Researcher: The target is the small subunit of 3-isopropylmalate dehydratase: MARVWVFDNNISTDDIIAGRYLPKFEASKDPSWLAAHVMENIAPSFASKVGKGNVIVAGRNFGCGSSREEAPIALKAAGISAVVAESFARIFYRNSINRGLLVLTCRSVRKNFKSGDNIEINMKNGIVRNRSINKVFKFEPLPNFILNILNAGGLVRHLKQTIGKKNR

The starting design is an 81-residue minibinder: MDDRDEEEIIRLFNELIDIQLFEAEFADEDEETIRRAIRIRDQRRERFAARMYRLRDRLPDRPELRDVLDELAEEFDRPSR

Predicted complex (target, then binder):
Amino acid sequence: MARVWVFDNNISTDDIIAGRYLPKFEASKDPSWLAAHVMENIAPSFASKVGKGNVIVAGRNFGCGSSREEAPIALKAAGISAVVAESFARIFYRNSINRGLLVLTCRSVRKNFKSGDNIEINMKNGIVRNRSINKVFKFEPLPNFILNILNAGGLVRHLKQTIGKKNR
Amino acid sequence: MDDRDEEEIIRLFNELIDIQLFEAEFADEDEETIRRAIRIRDQRRERFAARMYRLRDRLPDRPELRDVLDELAEEFDRPSR
């Protein structure tokens, strides 16, 4: 079981990781720098309290705003195992998959979770369960090629794995 | 390793992801809007297929990249829905 962090609609990439932290990340390539400041402007205690395997539940249009690959990098580096949202901004969804962050589209999920609730995600059956209230919700299935990218930890890793296996 | 071929493969994966997002966007719309969306999706799928098969035909001596393109082709050929 994993702890849930609930956010509302229209959480922007700037809300996820403020632009002031990007130049140092670009120089160092250290994801832990981003993780230390993730969600700082809208949830100041998030980075210090989030645990490995925690899950974000959010409303519509998660990841809106500017295209910012640092946003899924920051979430993953902080230990977030999945974002379950009612919908995602297109570019954030693609960037999350490419960086190996699990993103699940699940209608009506936002109002059925409170921060601190326990969640279970069953990828085989396509469901999420709020263990704190014993309710089950279906998420939109992910095509196999997306699952392969996520399981490899991102698109570049997926390609390197496939290419590396054949270069013998 | 030819980074340009790997970059094109990355672009192909991203385009297929974007086509998936486009299809889902119109699931709850009216019939006329769905028909229009289907035409746009089909045009994007045609362009994707042309790019993918052209790259695959260029790479007869690169079996590692061919296997990646076979993964894309398998997903592309999967029945809709």
């Amino acid at each position: 079981m994993a702890r849930v962090w609930v956010f509302d609609n229209n959480i922007s990439t700037d809300d996820i990781i403020a632009g002031r932290y990007l130049p140092k990340f670009e120089a160092s390539k250290d994801p832990s720098w981003l993780a230390a400041h993730v969600m700082e402007n809208i949830a100041p205690s998030f980075a210090s309290k989030v645990g490995k395997g925690n899950v974000i539940v959010a409303g519509r249009n998660f990841g809106c705003g500017s295209s910012r690959e640092e946003a899924p990098i920051a979430l993953k580096a902080a230990g977030i195992s999945a974002v379950v949202a009612e919908s995602f901004a297109r570019i954030f969804y693609r960037n999350s998959i490419n960086r190996g962050l699990l993103v699940l589209t699940c209608r009506s999920v936002r109002k059925n979770f409170k921060s601190g609730d326990n969640i279970e995600i069953n990828m085989k059956n396509g469901i999420v369960r709020n263990r704190s209230i014993n309710k089950v919700f279906k998420f939109e299935p992910l095509p196999n090629f997306i699952l392969n990218i996520l399981n490899a930890g991102g698109l570049v890793r997926h390609l390197k794995q496939t290419i590396g296996k054949k270069n013998r | 390793m030819d980074d340009r071929d790997e970059e094109e493969i990355i672009r192909l994966f991203n385009e297929l992801i974007d086509i998936q997002l486009f299809e889902a966007e119109f699931a709850d719309e009216d019939e006329e809007t769905i028909r229009r969306a289907i035409r746009i999706r089909d045009q994007r799928r045609e362009r994707f297929a042309a790019r993918m098969y052209r790259l695959r035909d260029r790479l007869p001596d690169r079996p590692e990249l061919r296997d990646v393109l076979d993964e894309l082709a398998e997903e592309f050929d999967r029945p809709s829905r």

Where do they meet?

Modeller: Binder helix 1 lies across a hydrophobic surface that includes target Y93, I97, F145, L155 and L159, and forms salt bridges with target R90 and R94. The following loop reaches target R107, while helix 3 runs along the target from F145 to K166. These structures and all the binding outcomes are computed, not measured.

Researcher: Would L16I strengthen the binder's grip?

Modeller: No, the predicted grip weakens. Binder L16, in helix 1, rests against target F145, whereas the isoleucine design has no reliable pose. Branching next to the backbone may fit this spot poorly.

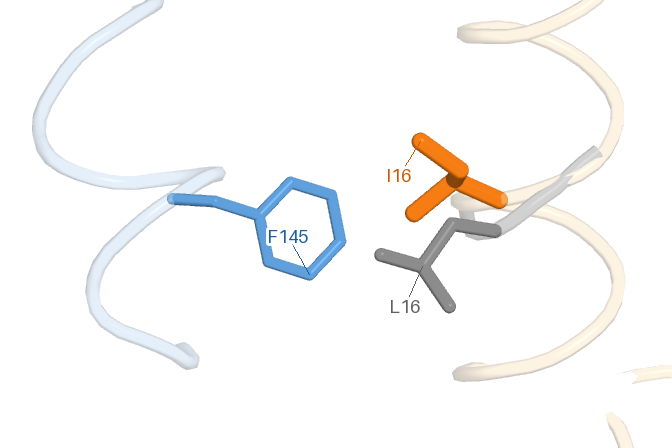
L16I beside target F145, with the old side chain gray, the new one orange and target residues blue. Throughout, dashed lines are the polar contacts of just the one model drawn; the text counts only contacts that most of the models share.

Researcher: Does the L16V design lose affinity?

Modeller: Yes, predicted affinity falls, so the starting design remains the incumbent. The placement is again uncertain. Valine shares isoleucine's early branch and is shorter, suggesting that leucine's shape and reach suit target F145.

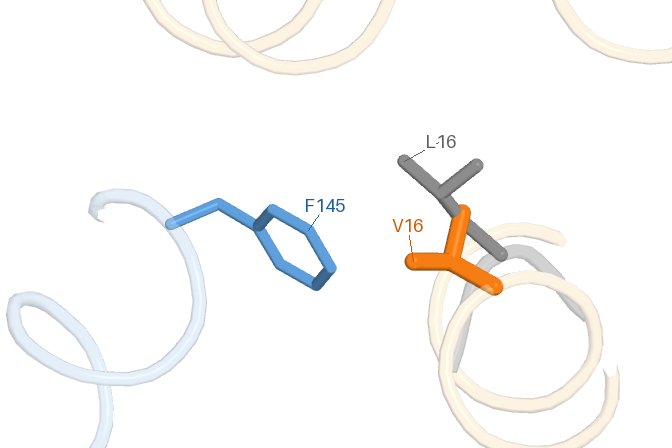
L16V beside target F145.

Researcher: Should I expect E75V to leave binding intact, or change it?

Modeller: Expect it to stay intact. Both side chains touch target F145 from helix 3, so the charge seems dispensable. Binder L21 loses contact with target R90, and binder E71 its hydrogen bond to target N148, at no evident net cost. The incumbent keeps E75.

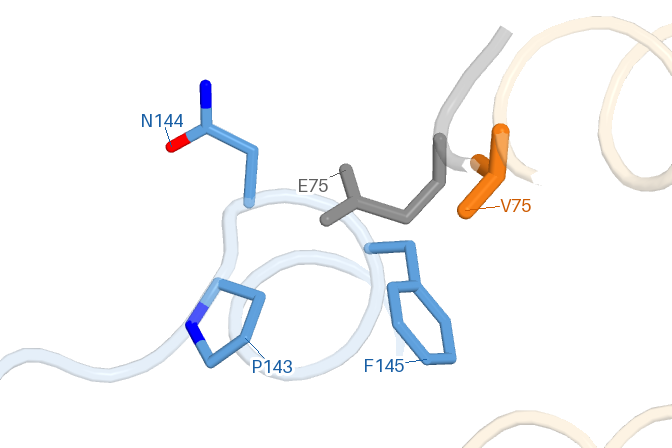
E75V with target P143, N144 and F145.

Researcher: Would E64G tighten the hold on the target?

Modeller: Yes, predicted binding is far stronger, and this becomes the incumbent. The helix 3 glutamate lies against target I163 and K166, while glycine only grazes target T162 and I163. However, binder V68 now meets target I163, and binder E71 meets target F145. Removing the side chain may let the helix settle better, despite glycine's usual cost to helix stability.

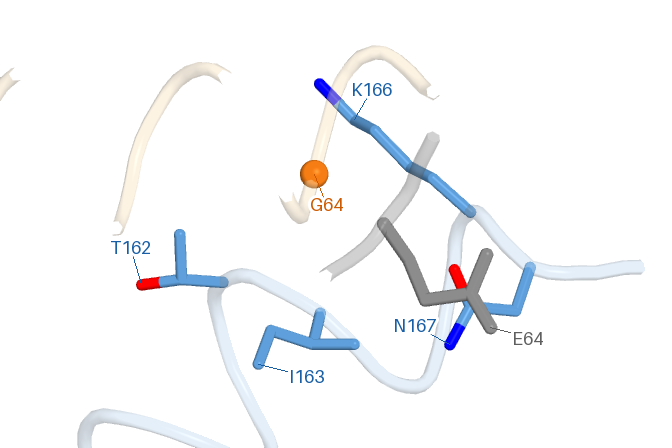
E64G with target T162, I163 and K166.

Researcher: Does N14S cost affinity?

Modeller: Yes, modelled affinity drops, so N14 stays. In helix 1, both asparagine and serine contact target R94 and hydrogen-bond to target N98, and binder D18 even gains packing against that arginine. The contacts don't explain the loss.

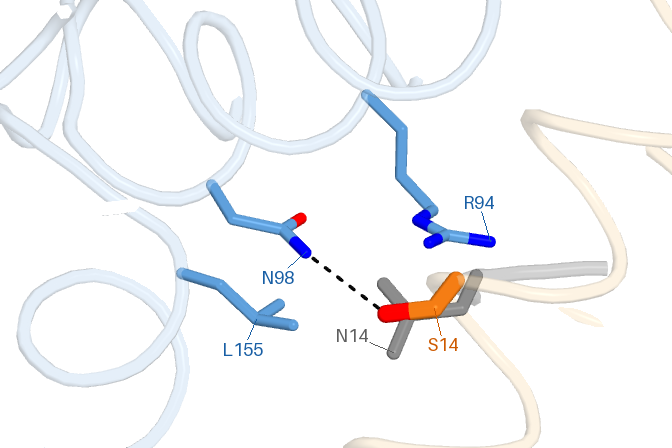
N14S with target R94, N98 and L155.

Researcher: Should F13E leave binding as it is, or alter it?

Modeller: It is predicted to make binding much worse. Binder F13 sits in helix 1 among target F145, I149, L155 and L159; with glutamate, no dependable pose emerges. Putting a charge in that oily patch probably strips it of water without offering a partner.

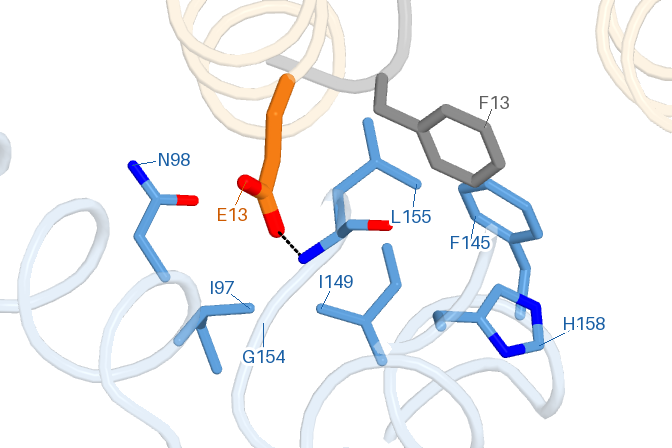
F13E with target residues including F145, I149 and L155.

Researcher: Would I10L strengthen the grip?

Modeller: No, the computed grip is weaker. Either helix 1 side chain contacts target L155 and L159, though binder E71 loses its packing against target H158. Leucine's different branching may shift how the binder sits. The incumbent stands.

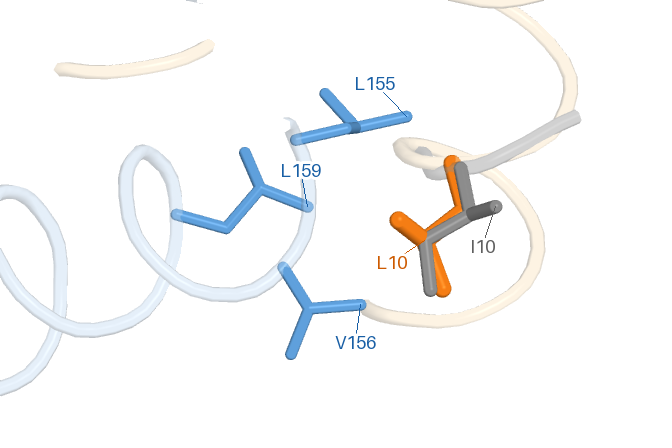
I10L with target L155, V156 and L159.

Researcher: Does the L16F/E71H design lose affinity?

Modeller: Yes, the predicted loss is large. In the incumbent, both residues touch target F145, and binder E71 also hydrogen-bonds to target N148 and H158. The new design cannot be placed with confidence. Phenylalanine might crowd the site, or histidine might break those bonds, but neither change can be blamed alone.

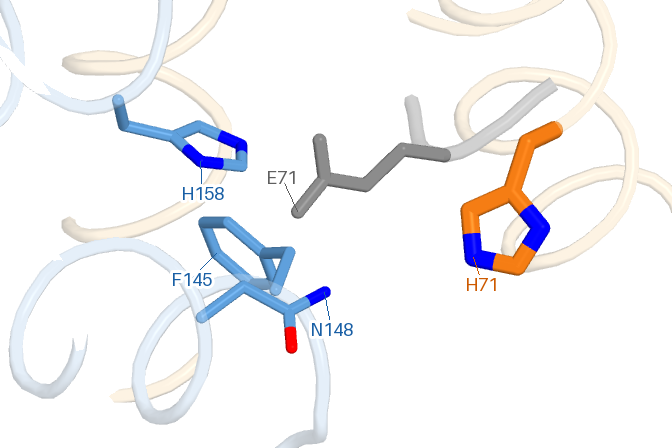
E71H, laid onto the earlier design's pose, with target F145, N148 and H158.

Researcher: Should I expect L21Y to preserve binding, or change it?

Modeller: Expect a change for the better, giving a new incumbent. Tyrosine keeps this helix 1 position's contacts with target R90 and Y93, and adds packing and a hydrogen bond to the backbone at target F88. Nearby, binder Q20 gains a hydrogen bond to target Y93. A ring tipped with a hydroxyl seems to suit a site offering both nonpolar surface and an accessible backbone.

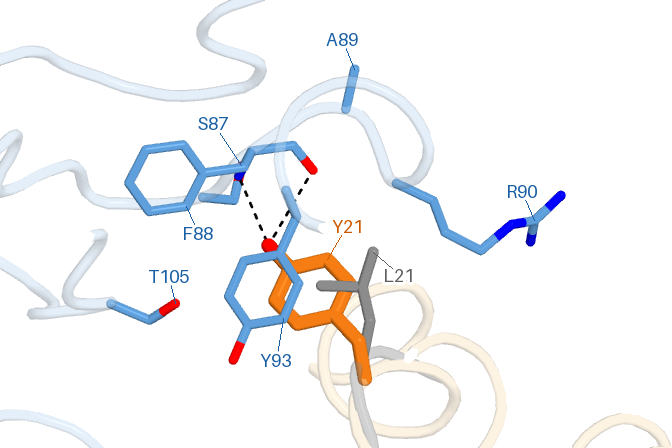
L21Y with target residues including F88, R90 and Y93.

Researcher: Would E6F/Q20F improve the grip?

Modeller: Yes, modelled binding strengthens, and both helix 1 changes carry forward. Position 6 trades a salt bridge with target K166 for packing against target L159 and I163. Position 20 gives up its hydrogen bond to target Y93 but lies against that ring and target L142, retaining target P143 and I146. Extra hydrophobic burial is a plausible cause, though this design can't divide the credit.

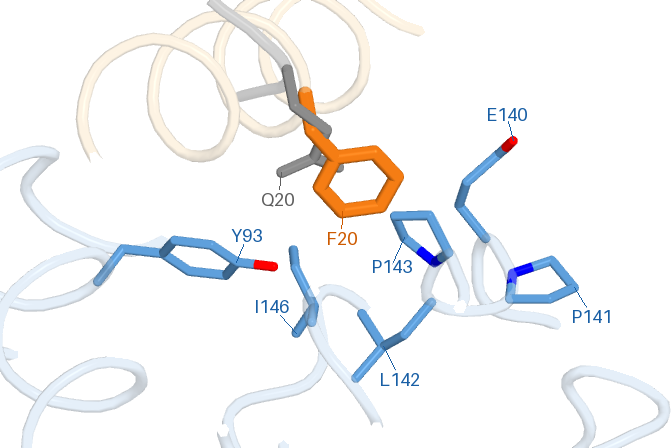
Q20F with target residues including Y93, L142, P143 and I146.

Researcher: Does E74Q give up any affinity?

Modeller: No, predicted affinity is about the same. Binder E74, in helix 3, only brushes target N144, and glutamine makes no lasting contact, so the position looks peripheral. The change isn't kept.

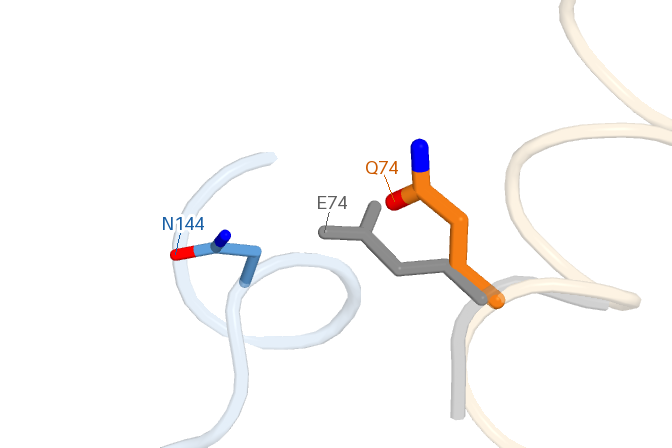
E74Q near target N144.

Researcher: Should A27K leave binding intact, or shift it?

Modeller: Leave it intact, by prediction. The loop alanine scarcely reaches target R107, while lysine forms a salt bridge with target E140. Water may compete for those charges enough to cancel the benefit. The incumbent keeps A27.

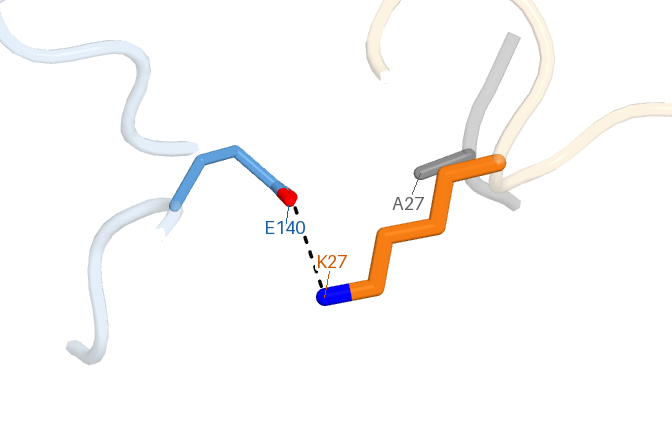
A27K near target E140.

Researcher: Would I17S/V68F make the binder hold more firmly?

Modeller: No, the predicted hold is far weaker. Binder I17, in helix 1, nestles among target Y93, R94, I97 and F145, and binder V68, in helix 3, meets target L159, T162 and I163. With both replaced, the pose is uncertain. Serine may leave a cavity and phenylalanine may clash, but their effects aren't separable here.

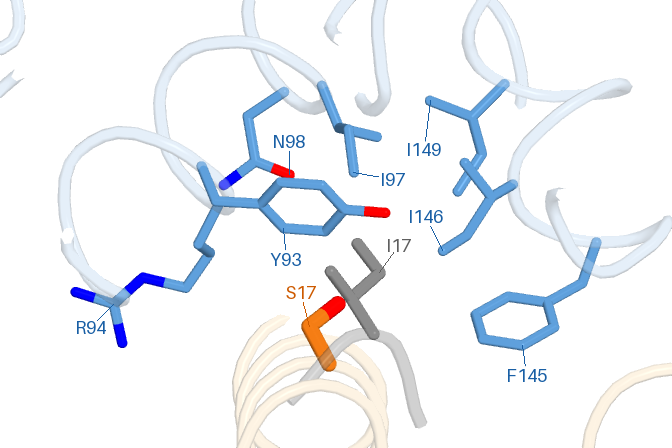
I17S with target residues including Y93, R94, I97 and F145.

Researcher: Does the F6H design lose affinity?

Modeller: No, computed affinity is preserved, though F6 stays in the incumbent. Phenylalanine covers target L159 and I163, whereas histidine just skims the latter. That packing therefore seems optional, which hints, without proving it, that Q20F matters more in the earlier pair.

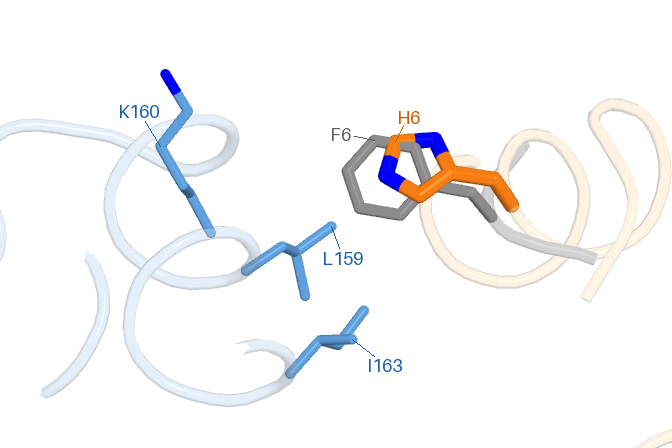
F6H with target L159, K160 and I163.

Researcher: Should I expect I10V to maintain binding, or change it?

Modeller: Expect roughly the same binding, so I10 remains. In this incumbent it touches target L155, V156 and L159 only lightly, and valine likewise grazes target L155 and L159. Valine shares isoleucine's branching, which may explain why it is tolerated where leucine is not, although the two are compared with different incumbents.

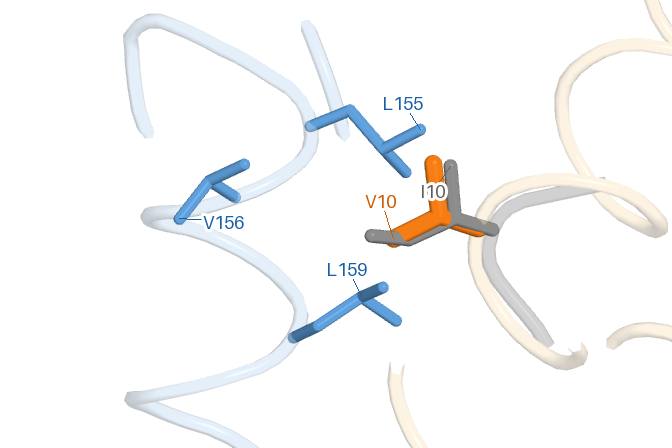
I10V with target L155, V156 and L159.

Researcher: Would A24L strengthen the grip?

Modeller: Yes, predicted binding improves, and the change is kept. Near the end of helix 1, alanine hardly contacts target R107. With leucine there is a backbone hydrogen bond to that residue and packing against target E140. Leucine's side chain cannot hydrogen-bond, so its bulk presumably fills space and helps position the backbone.

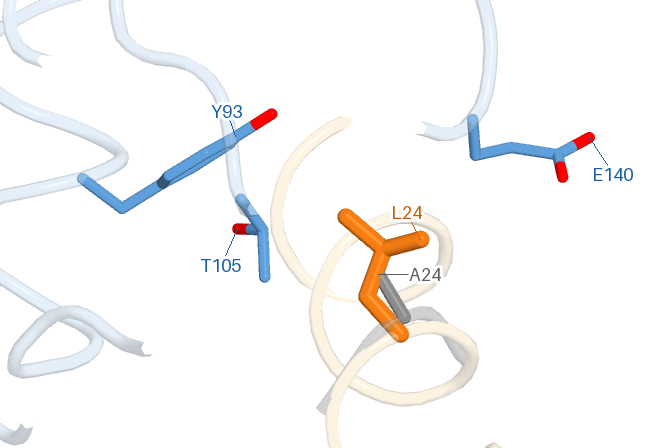
A24L with target Y93, T105 and E140.

Researcher: Which design comes out best overall?

Modeller: The one carrying E6F/Q20F/L21Y/A24L/E64G, which has a confidently modelled interface and far better predicted binding than the start: MDDRDFEEIIRLFNELIDIFYFELEFADEDEETIRRAIRIRDQRRERFAARMYRLRDRLPDRPGLRDVLDELAEEFDRPSR

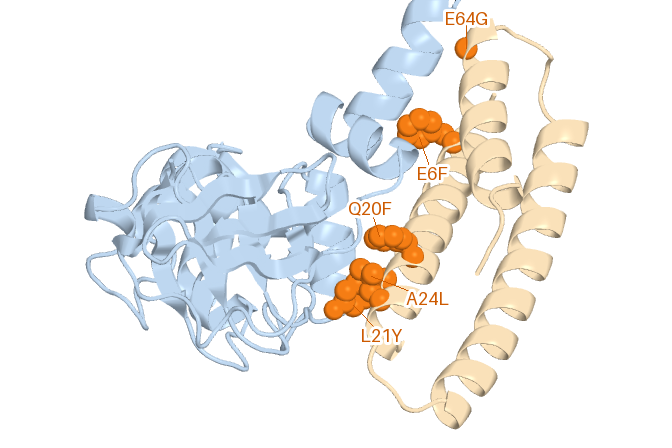
The final complex, with the target pale blue, the binder pale orange and side chains that differ from the start as orange spheres.

Researcher: What does this target want from a binder?

Modeller: The predictions favor a hydrophobic helix 1 face around target F145, built from binder F13, L16 and probably I17. They favor extending it with phenylalanine at 20 against target Y93, tyrosine at 21 reaching the backbone of target F88, and leucine at 24 beside target E140. On helix 3 they favor glycine at 64, with V68 and E71 retained. Asparagine is preferred to serine at 14. Binder D18, E25 and D28 pair with target R94, R90 and R107, though no design tests those bridges.

Binder positions 6, 27, 74 and 75 look tolerant, and 10 accepts isoleucine or valine. The predictions argue against glutamate at 13, isoleucine or valine at 16, leucine at 10, and the combinations L16F/E71H and I17S/V68F.